A phenylalanine on a short helix is the most distinctive residue of this site on a DUF1844 domain-containing protein from Alphaproteobacteria, and a nanobody (VHH) is modelled with several side chains gathered around its ring. The structures and binding effects described here are computed, so experiments might tell a different story.

Target sequence: MSPDSSNEPVDVRLTADEALVLFDLLSRWTEGADVARPTPEMFETSAEPIALVGLLSQLQKQLVAPFERDFAEQVDRARARLMASYGEDFQLGA

Starting nanobody: QVKLEESGGGSVQAGGSLRLSCAASGHTFLNYFMGWFRQVPGKEREGVARIISLSGTTWYADSVRDRFTISQDNAKNTVYLQMNSLKLEDTAIYYCTLGRVSGGSGEEDFAVWGQGTQVTVSS

In silico complex, binder last:
């Protein structure tokens, strides 16, 4: 194998609420034709959505909640807790 | 429009094996659940096995864990259910299903269902 260490994994720690909300967001962007998702112009290159798909794949491997009947309710509660902590009108960049 | 075509059902003696296949046709997206529910007549449908297309992550009902294996061939948009060590209680109609991952995994969360294939296990 090549000695190139640029492919070494990086561990990232998320709270349970962050993981659920990100999982749901990225799942919705990848699941259907009718969902609002970033247009290609919002990315510098396709490398960015490829990285997002990689993150989603890792979340899928670690979370059991998506297999549970009440997953949607768990996501709603996670959203509510995050908004209570940061504000309902929190925005990137603004 | 997504359609599911099941195959591989039939009759087998207890302890035997069967392999179910389910091919999806039409537009499918990168990230979705596929899998099987089963139904004994007069009883509610129960989830059997699921796979998430993107990651290959699997789930099994406790009653089939270690006996059944779900796998996928993404090039053919097909999932397989290998059923080993079959028991009389595995007799049911098996339905291939496809649904959104974001909706959860209850019966009500799967929008696309196959017509069902009979699996009969005899002593």
């Amino acid at each position: 194998m090549s000695p190139d260490s640029s492919n070494e994994p990086v561990d990232v720690r998320l709270t349970a609420d962050e993981a659920l909300v990100l999982f749901d967001l990225l799942s919705r962007w990848t699941e259907g034709a009718d969902v609002a998702r970033p247009t290609p112009e919002m990315f510098e290159t396709s490398a960015e959505p490829i990285a997002l798909v990689g993150l989603l794949s890792q979340l899928q491997k670690q979370l059991v909640a998506p297999f549970e009947r009440d997953f949607a309710e768990q996501v709603d509660r996670a959203r509510a807790r995050l908004m209570a902590s940061y504000g309902e009108d929190f925005q990137l960049g603004a | 429009q997504v359609k599911l075509e099941e195959s591989g059902g039939g009759s087998v003696q207890a302890g035997g094996s069967l392999r179910l296949s389910c091919a999806a046709s039409g537009h499918t997206f990168l990230n979705y659940f596929m899998g099987w529910f089963r139904q004994v007549p007069g009883k509610e449908r129960e989830g059997v096995a699921r796979i998430i297309s993107l990651s290959g992550t699997t789930w099994y009902a406790d009653s089939v864990r270690d006996r059944f294996t779900i796998s996928q061939d993404n090039a053919k948009n097909t999932v397989y259910l290998q059923m080993n060590s079959l028991k009389l209680e595995d007799t049911a109609i098996y339905y291939c299903t496809l649904g959104r991952v974001s909706g959860g995994s209850g019966e009500e969360d799967f929008a696309v269902w196959g017509q069902g294939t009979q699996v009969t296990v005899s002593s």

Numbering is sequential along each chain and follows no antibody scheme. The target's phenylalanine, Phe67, meets Phe33, Ile52, Thr57, Trp59 and Ser105 of the nanobody. In CDR2, Leu54 and Ser55 lie along the target helix that carries Val53 and Gln60, while CDR1 and CDR3 flank the target loop around Glu31. Each step mutates the working design, the best nanobody so far, and is compared with it.

## Step 1: F33M and V101P

With F33M and V101P, predicted affinity is much lower, and the starting design stays. Nanobody Phe33 rests against the target's Pro66 and Phe67, while Val101 touches target Phe23 and hydrogen bonds through its backbone to Glu31. The variant cannot be placed reliably, so the fate of these contacts is unknown.

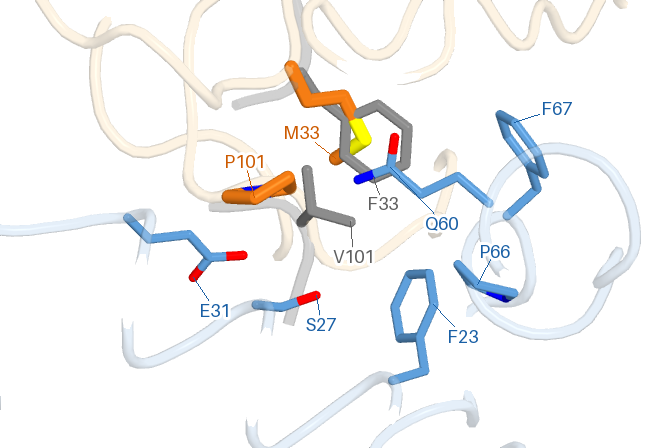
V101P and F33M overlaid on the earlier pose, with old side chains in gray, new ones in orange and target residues, including Phe23, Glu31 and Phe67, in blue. Only one of the repeated predictions is pictured each time, with dashes for its possible hydrogen bonds; only those that persist from model to model count as bonds in the text.

## Step 2: L30P, R100G and G104N

L30P, R100G and G104N are predicted to weaken binding and are dropped. Nanobody Leu30 and Arg100 contact target Val53 and Glu31 respectively, whereas Gly104 only grazes the surface. Adding proline and relocating a glycine could reshape the loops, though no dependable model of the complex confirms this.

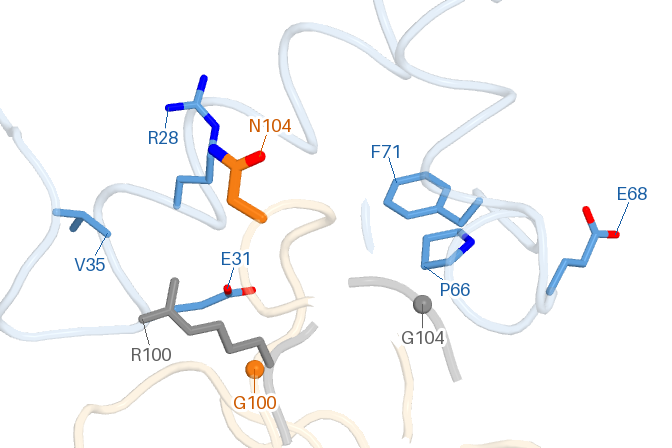
G104N and R100G on the earlier pose, near target Glu31, Pro66, Glu68 and Phe71.

## Step 3: L30Y, I52L and V101P

L30Y, I52L and V101P give higher predicted affinity, and all three enter the working design. The larger Tyr30 keeps the contact with target Val53 and also reaches Thr30. Nanobody Leu52 sits against target Gln60 and Phe67, as isoleucine did. Pro101 leans on target Glu31, giving up the backbone hydrogen bond and the Phe23 contact, and the salt bridge from nanobody Glu108 to target Arg69 disappears. The tyrosine's broader packing may offset these losses, but its contribution is not isolated.

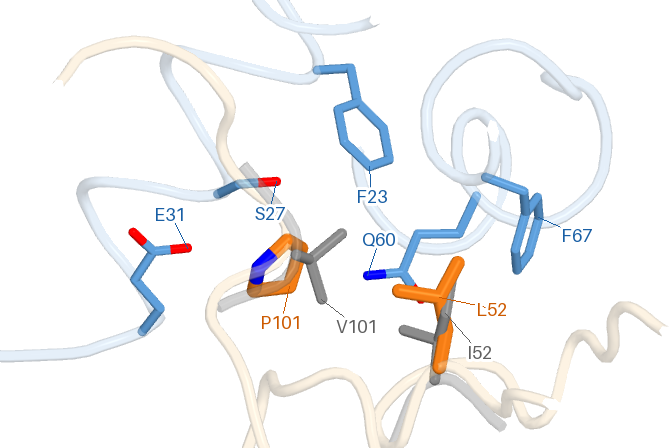
V101P and I52L beside target Phe23, Glu31, Gln60 and Phe67.

## Step 4: F29Y

F29Y alone is predicted to weaken binding greatly, so Phe29 stays. Either ring lies against the target's Glu31 and Gly32, but in the variant nanobody Phe33 parts from target Pro66 and Phe67. In this background, the added hydroxyl may alter how the whole nanobody sits.

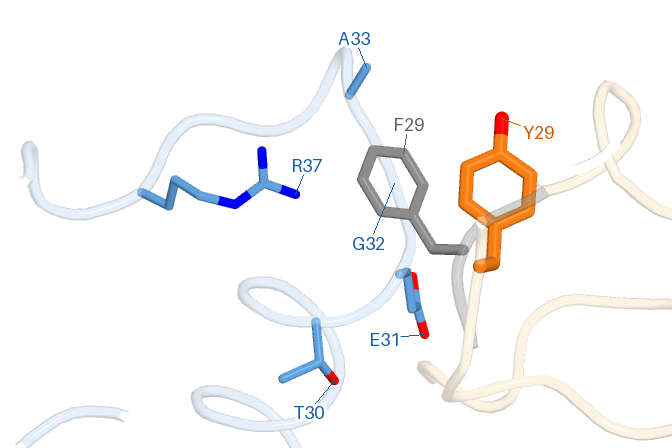
F29Y beside target Glu31, Gly32 and Ala33.

## Step 5: F29H, S55G and R100Y

After F29H, S55G and R100Y, predicted affinity is far lower, and none is kept. No convincing bound arrangement emerges. Glycine lacks the hydroxyl that nanobody Ser55 offers to target Gln60, tyrosine cannot replace the salt bridge from Arg100 to target Glu31, and histidine makes position 29 more polar. Any of these could contribute.

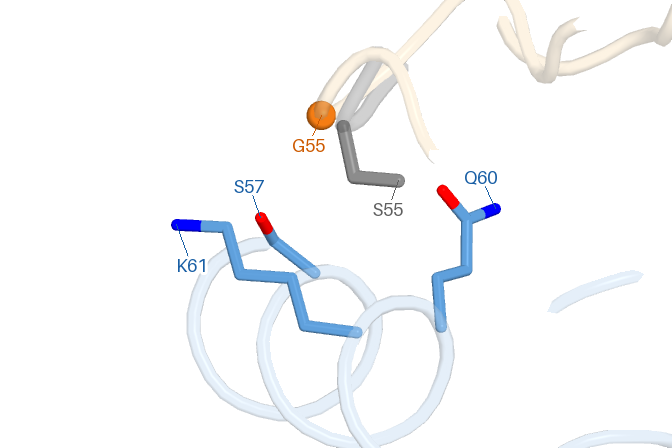
S55G on the earlier pose, with target Ser57, Gln60 and Lys61.

## Step 6: R50L, L54D and P101I

The combination of R50L, L54D and P101I is predicted to weaken binding sharply and is set aside. Nanobody Leu54 nestles among the target's Val53, Leu56, Ser57 and Gln60, where burying a charged aspartate would probably be costly. However, the residues touching target Phe67 (Arg50) and Glu31 (Pro101) change too, and the variant's position is unresolved.

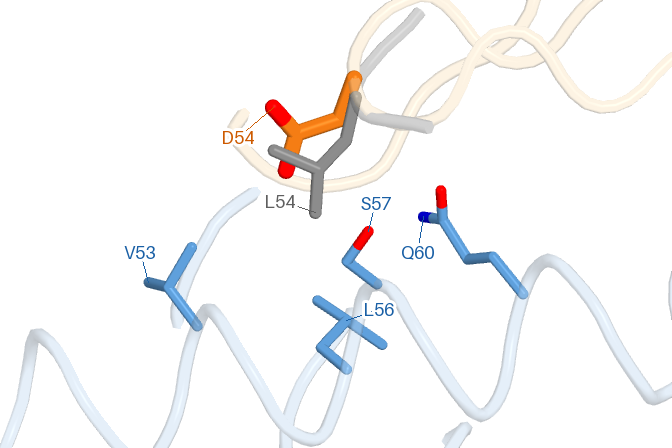
L54D on the earlier pose, among target Val53, Leu56, Ser57 and Gln60.

## Step 7: F29L, L54S and S102E

F29L, L54S and S102E leave predicted affinity much lower, and the working design stands. Nanobody Ser102 hydrogen bonds to target Glu31, so a glutamate here would bring like charges together. The other mutations shrink hydrophobic side chains at the interface. Both explanations are inferences, since the complex is not modelled with confidence.

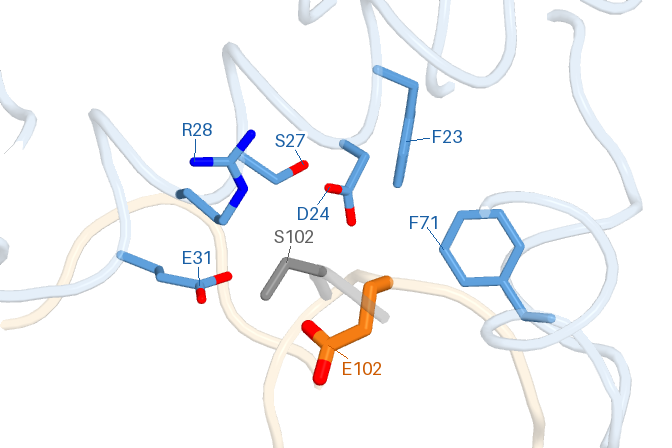
S102E on the earlier pose, near target Asp24, Ser27, Arg28 and Glu31.

## Step 8: R50G and L54M

Pairing R50G with L54M is predicted to weaken binding severely, and neither is retained. Glycine removes the nanobody side chain that lies against target Phe67, while methionine puts a more flexible chain by target Val53 and Leu56. Without a trustworthy structure or separate variants, the two effects cannot be told apart.

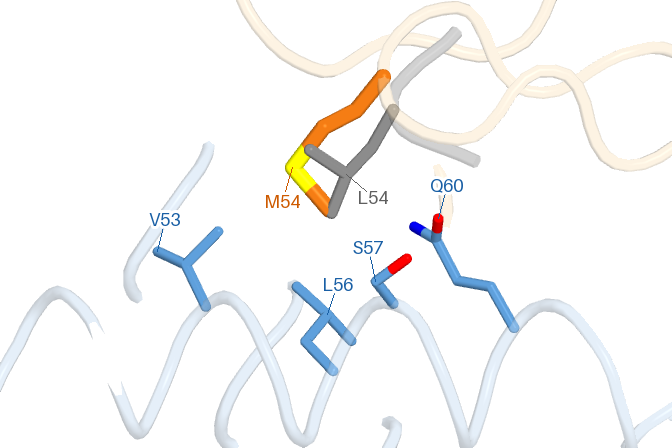
L54M with target Val53, Leu56, Ser57 and Gln60.

## Step 9: F29Y and F33M

For F29Y with F33M, predicted affinity is much lower, and the pair is discarded. These CDR1 rings normally cover the target's Glu31 loop and its Pro66 and Phe67, and the variant finds no clear placement. F29Y already causes a large loss in this background, so little can be concluded about methionine.

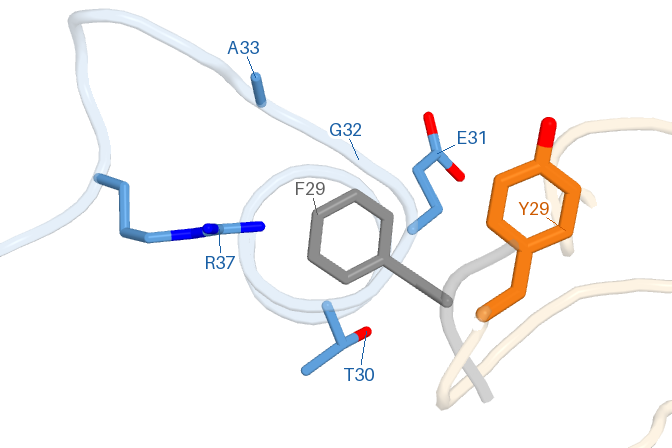
F29Y on the earlier pose, near target Glu31, Gly32 and Arg37.

## Step 10: L52F and G103L

Together, L52F and G103L are predicted to strengthen binding, and both carry forward. Nanobody Phe52 retains target Gln60 and Phe67 and extends to Phe23 and Pro66, suggesting that the ring fills a hydrophobic hollow better than leucine. Leu103 makes no lasting contact and loses the glycine's backbone hydrogen bond to target Asp24. Nanobody Thr57 also shifts from target Phe67 to Lys61. The contacts are richer at position 52, but the gain belongs to the pair.

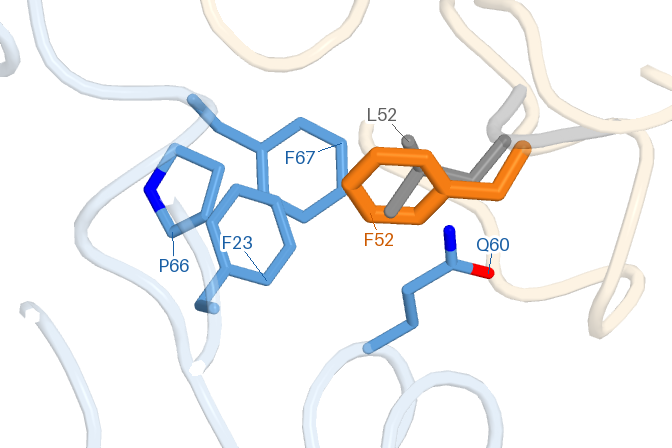
L52F among target Phe23, Gln60, Pro66 and Phe67.

## Step 11: F33Y and P101T

With F33Y and P101T, predicted affinity is lower, so neither is adopted. Nanobody Tyr33 hydrogen bonds to the backbone of target Pro66 while still touching Phe67, and Thr101 forms hydrogen bonds with target Ser27 and Glu31. These new bonds do not explain the decline. They may fail to repay the cost of stripping water from the hydroxyls or of losing proline's rigidity.

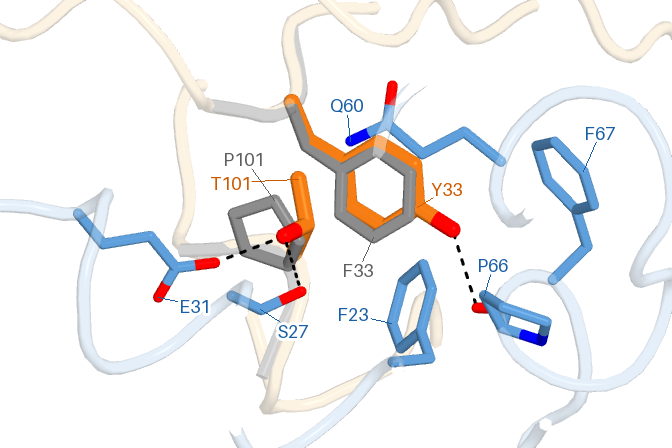
P101T and F33Y with target Ser27, Glu31, Pro66 and Phe67.

## Step 12: F29Y, Y30I and L54S

F29Y, Y30I and L54S are predicted to weaken binding markedly and go no further. The nanobody loses the ring that covers target Thr30 and Val53, along with the leucine beside Val53 and Leu56. Poorer packing on that helix is a plausible cause, although the variant's binding geometry is uncertain.

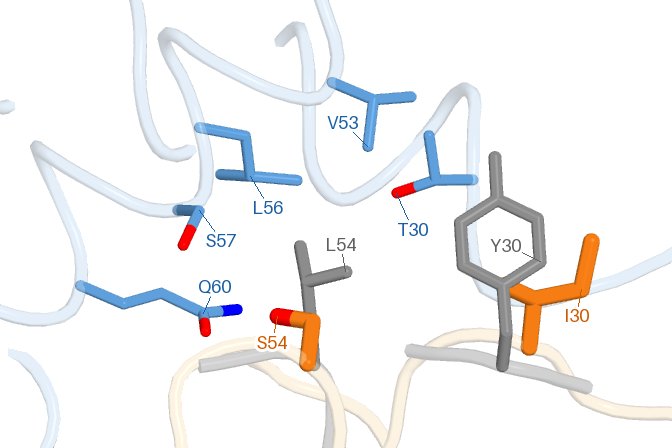
L54S and Y30I on the earlier pose, near target Thr30, Val53 and Leu56.

## Step 13: F29Y

F29Y, now in the design containing Phe52, leaves predicted affinity about the same, and Phe29 remains. The tyrosine touches target Glu31 and Gly32 but not Ala33. Elsewhere, nanobody Arg100 gains a salt bridge to target Glu31, and Ser105 stops packing against target Phe67. These shifts may cancel, and the contrast with step 4 suggests that a mutation's cost depends on its background.

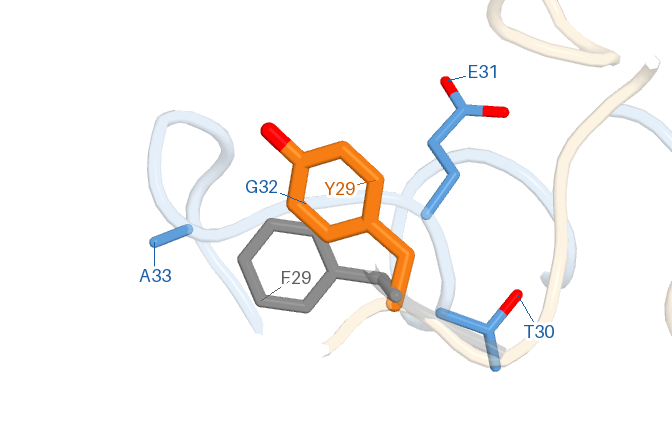
F29Y with target Thr30, Glu31, Gly32 and Ala33.

## Step 14: F33M

On its own, F33M is predicted to strengthen binding and joins the working design. Nanobody Met33 stays against target Phe67 but no longer reaches Pro66, so added contact does not account for the gain. Phe52 of the nanobody now covers Pro66, and a flexible methionine may fit beside it more comfortably than another ring. The variants carrying F33M in steps 1 and 9 lack that neighbour and include other mutations.

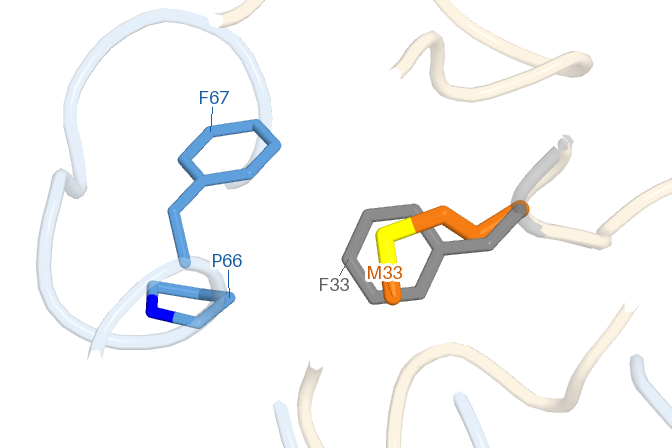
F33M beside target Pro66 and Phe67.

## Step 15: F29Y, F52L and S53T

When F29Y, F52L and S53T are combined, predicted affinity is far lower, and all are rejected. Nanobody positions 29 and 52 lose their stable target contacts, position 53 has none before or after, and Arg100 loses its salt bridge to target Asp34. Leucine at 52 does touch the target in earlier designs, so the pattern suggests a wider displacement of the nanobody.

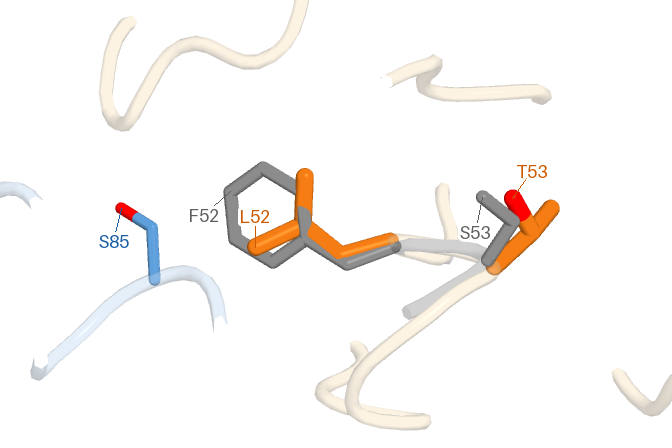
F52L and S53T near target Ser85, with the old nanobody laid onto the new pose.

## Step 16: M33A, P101I and E108P

M33A, P101I and E108P are predicted to weaken binding greatly, leaving the working design as it is. Alanine at nanobody position 33 may be too short to reach target Phe67. Moving a proline from position 101, against target Phe23 and Glu31, to the peripheral position 108 could also reshape CDR3. No reliable complex is available to check either idea.

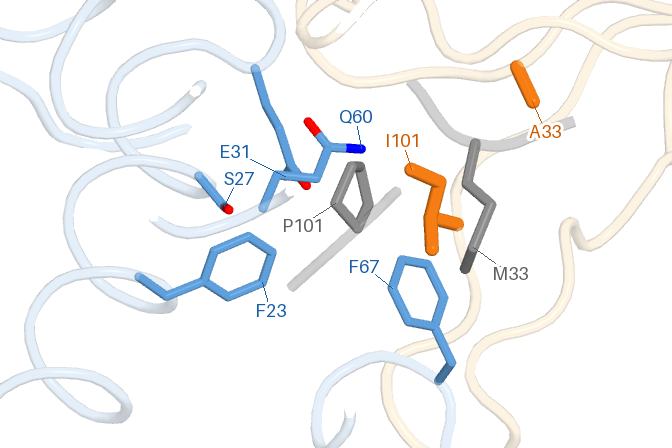
P101I and M33A with target Phe23, Glu31 and Phe67.

## Step 17: L103R

After L103R, predicted affinity is essentially unchanged, and leucine is kept. Both side chains merely brush target Phe71. Tolerance of such different chemistry suggests that this nanobody side chain mostly faces solvent.

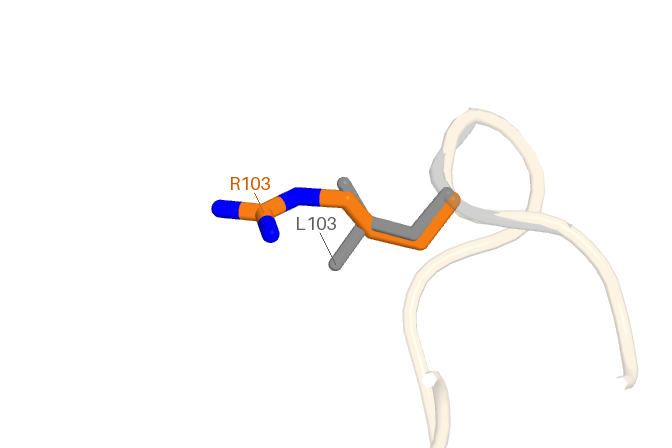
L103R, with no target residue near enough to be drawn.

## Step 18: R50N, P101N and L103V

R50N, P101N and L103V yield much lower predicted affinity and are not carried forward. Nanobody Asn50 still meets target Phe67, and Val103 skims target Phe71. Asn101 keeps target Phe23 but loses Glu31, while nanobody Ser102 gains contact with target Arg28. Such modest changes do not fully explain the loss, though polar amides may be poor partners for the two aromatic rings.

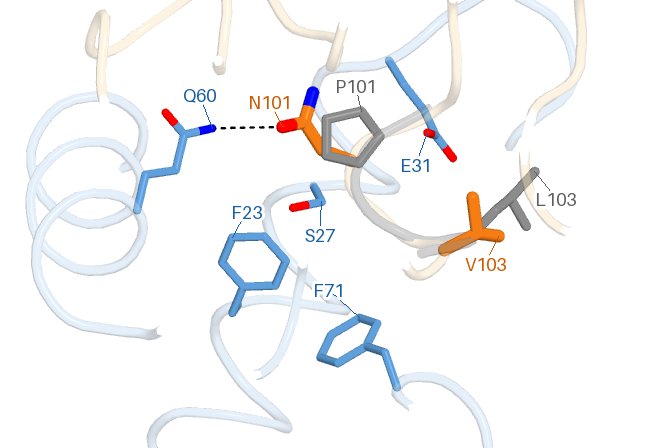
P101N and L103V with target Phe23, Glu31 and Phe71.

## Step 19: F29Y

In the design containing Met33, F29Y is predicted to weaken binding greatly, and phenylalanine is retained. Nanobody Phe29 lies across the target's Glu31, Gly32 and Ala33, whereas the tyrosine variant has no well-defined placement. The hydroxyl seems to be accommodated only in some backgrounds, for reasons the contacts do not reveal.

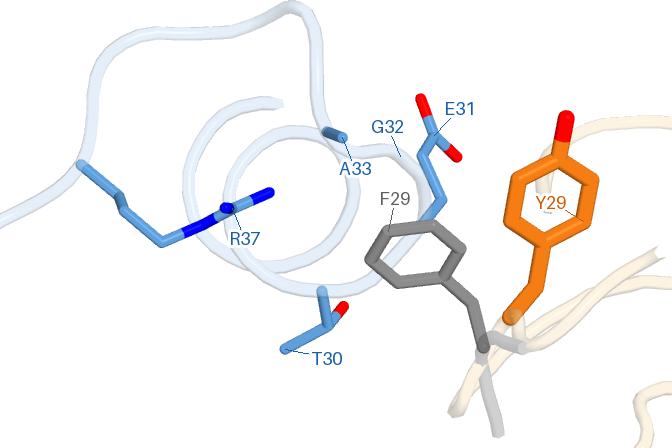
F29Y on the earlier pose, beside target Glu31, Gly32, Ala33 and Arg37.

## What the target asks of a binder

The best design is that of step 14, which differs from the start by L30Y, F33M, I52F, V101P and G103L. Its predicted affinity is much higher than the starting nanobody's, and its interface is modelled with confidence.

Final nanobody: QVKLEESGGGSVQAGGSLRLSCAASGHTFYNYMMGWFRQVPGKEREGVARIFSLSGTTWYADSVRDRFTISQDNAKNTVYLQMNSLKLEDTAIYYCTLGRPSLGSGEEDFAVWGQGTQVTVSS

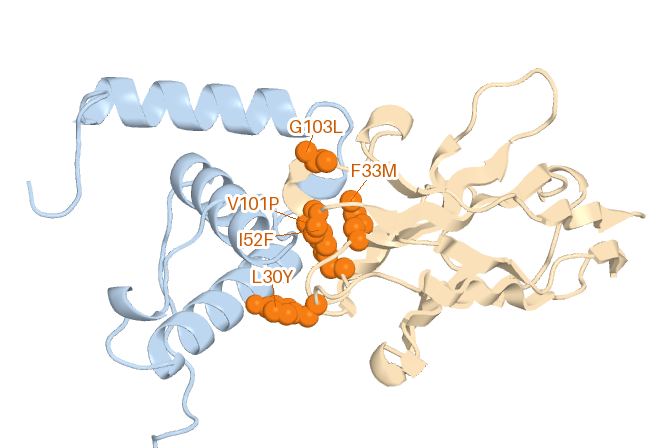
The whole final complex, with the target in pale blue, the nanobody in pale orange and side chains that differ from the start as orange spheres.

The predictions favor close hydrophobic packing around target Phe67. An aromatic residue at nanobody position 52 spans the target's Phe23, Gln60, Pro66 and Phe67, and alongside it methionine is preferred to phenylalanine at position 33. Arg50, Trp59 and Ser105 of the nanobody complete this cluster.

On the target helix bearing Val53 and Gln60, the favored design places Tyr30 and Leu54 for packing, with Asn31 and Ser55 as small hydrogen-bonding partners. Around the target's acidic loop it uses Phe29, a compact Pro101, a neutral Ser102 bonded to target Glu31, and a positive Arg100 paired with target Asp34. Nanobody position 103 accepts either leucine or arginine.

The clearest change to avoid is tyrosine at nanobody position 29, which is neutral at best. The predictions also disfavor polar or charged residues at 54, an acid at 102, and replacement of Arg50, Ser55 or Arg100, although these cautions rest on combined mutations. Extra hydrogen bonds do not guarantee higher predicted affinity here, and each side chain is best judged together with its neighbours.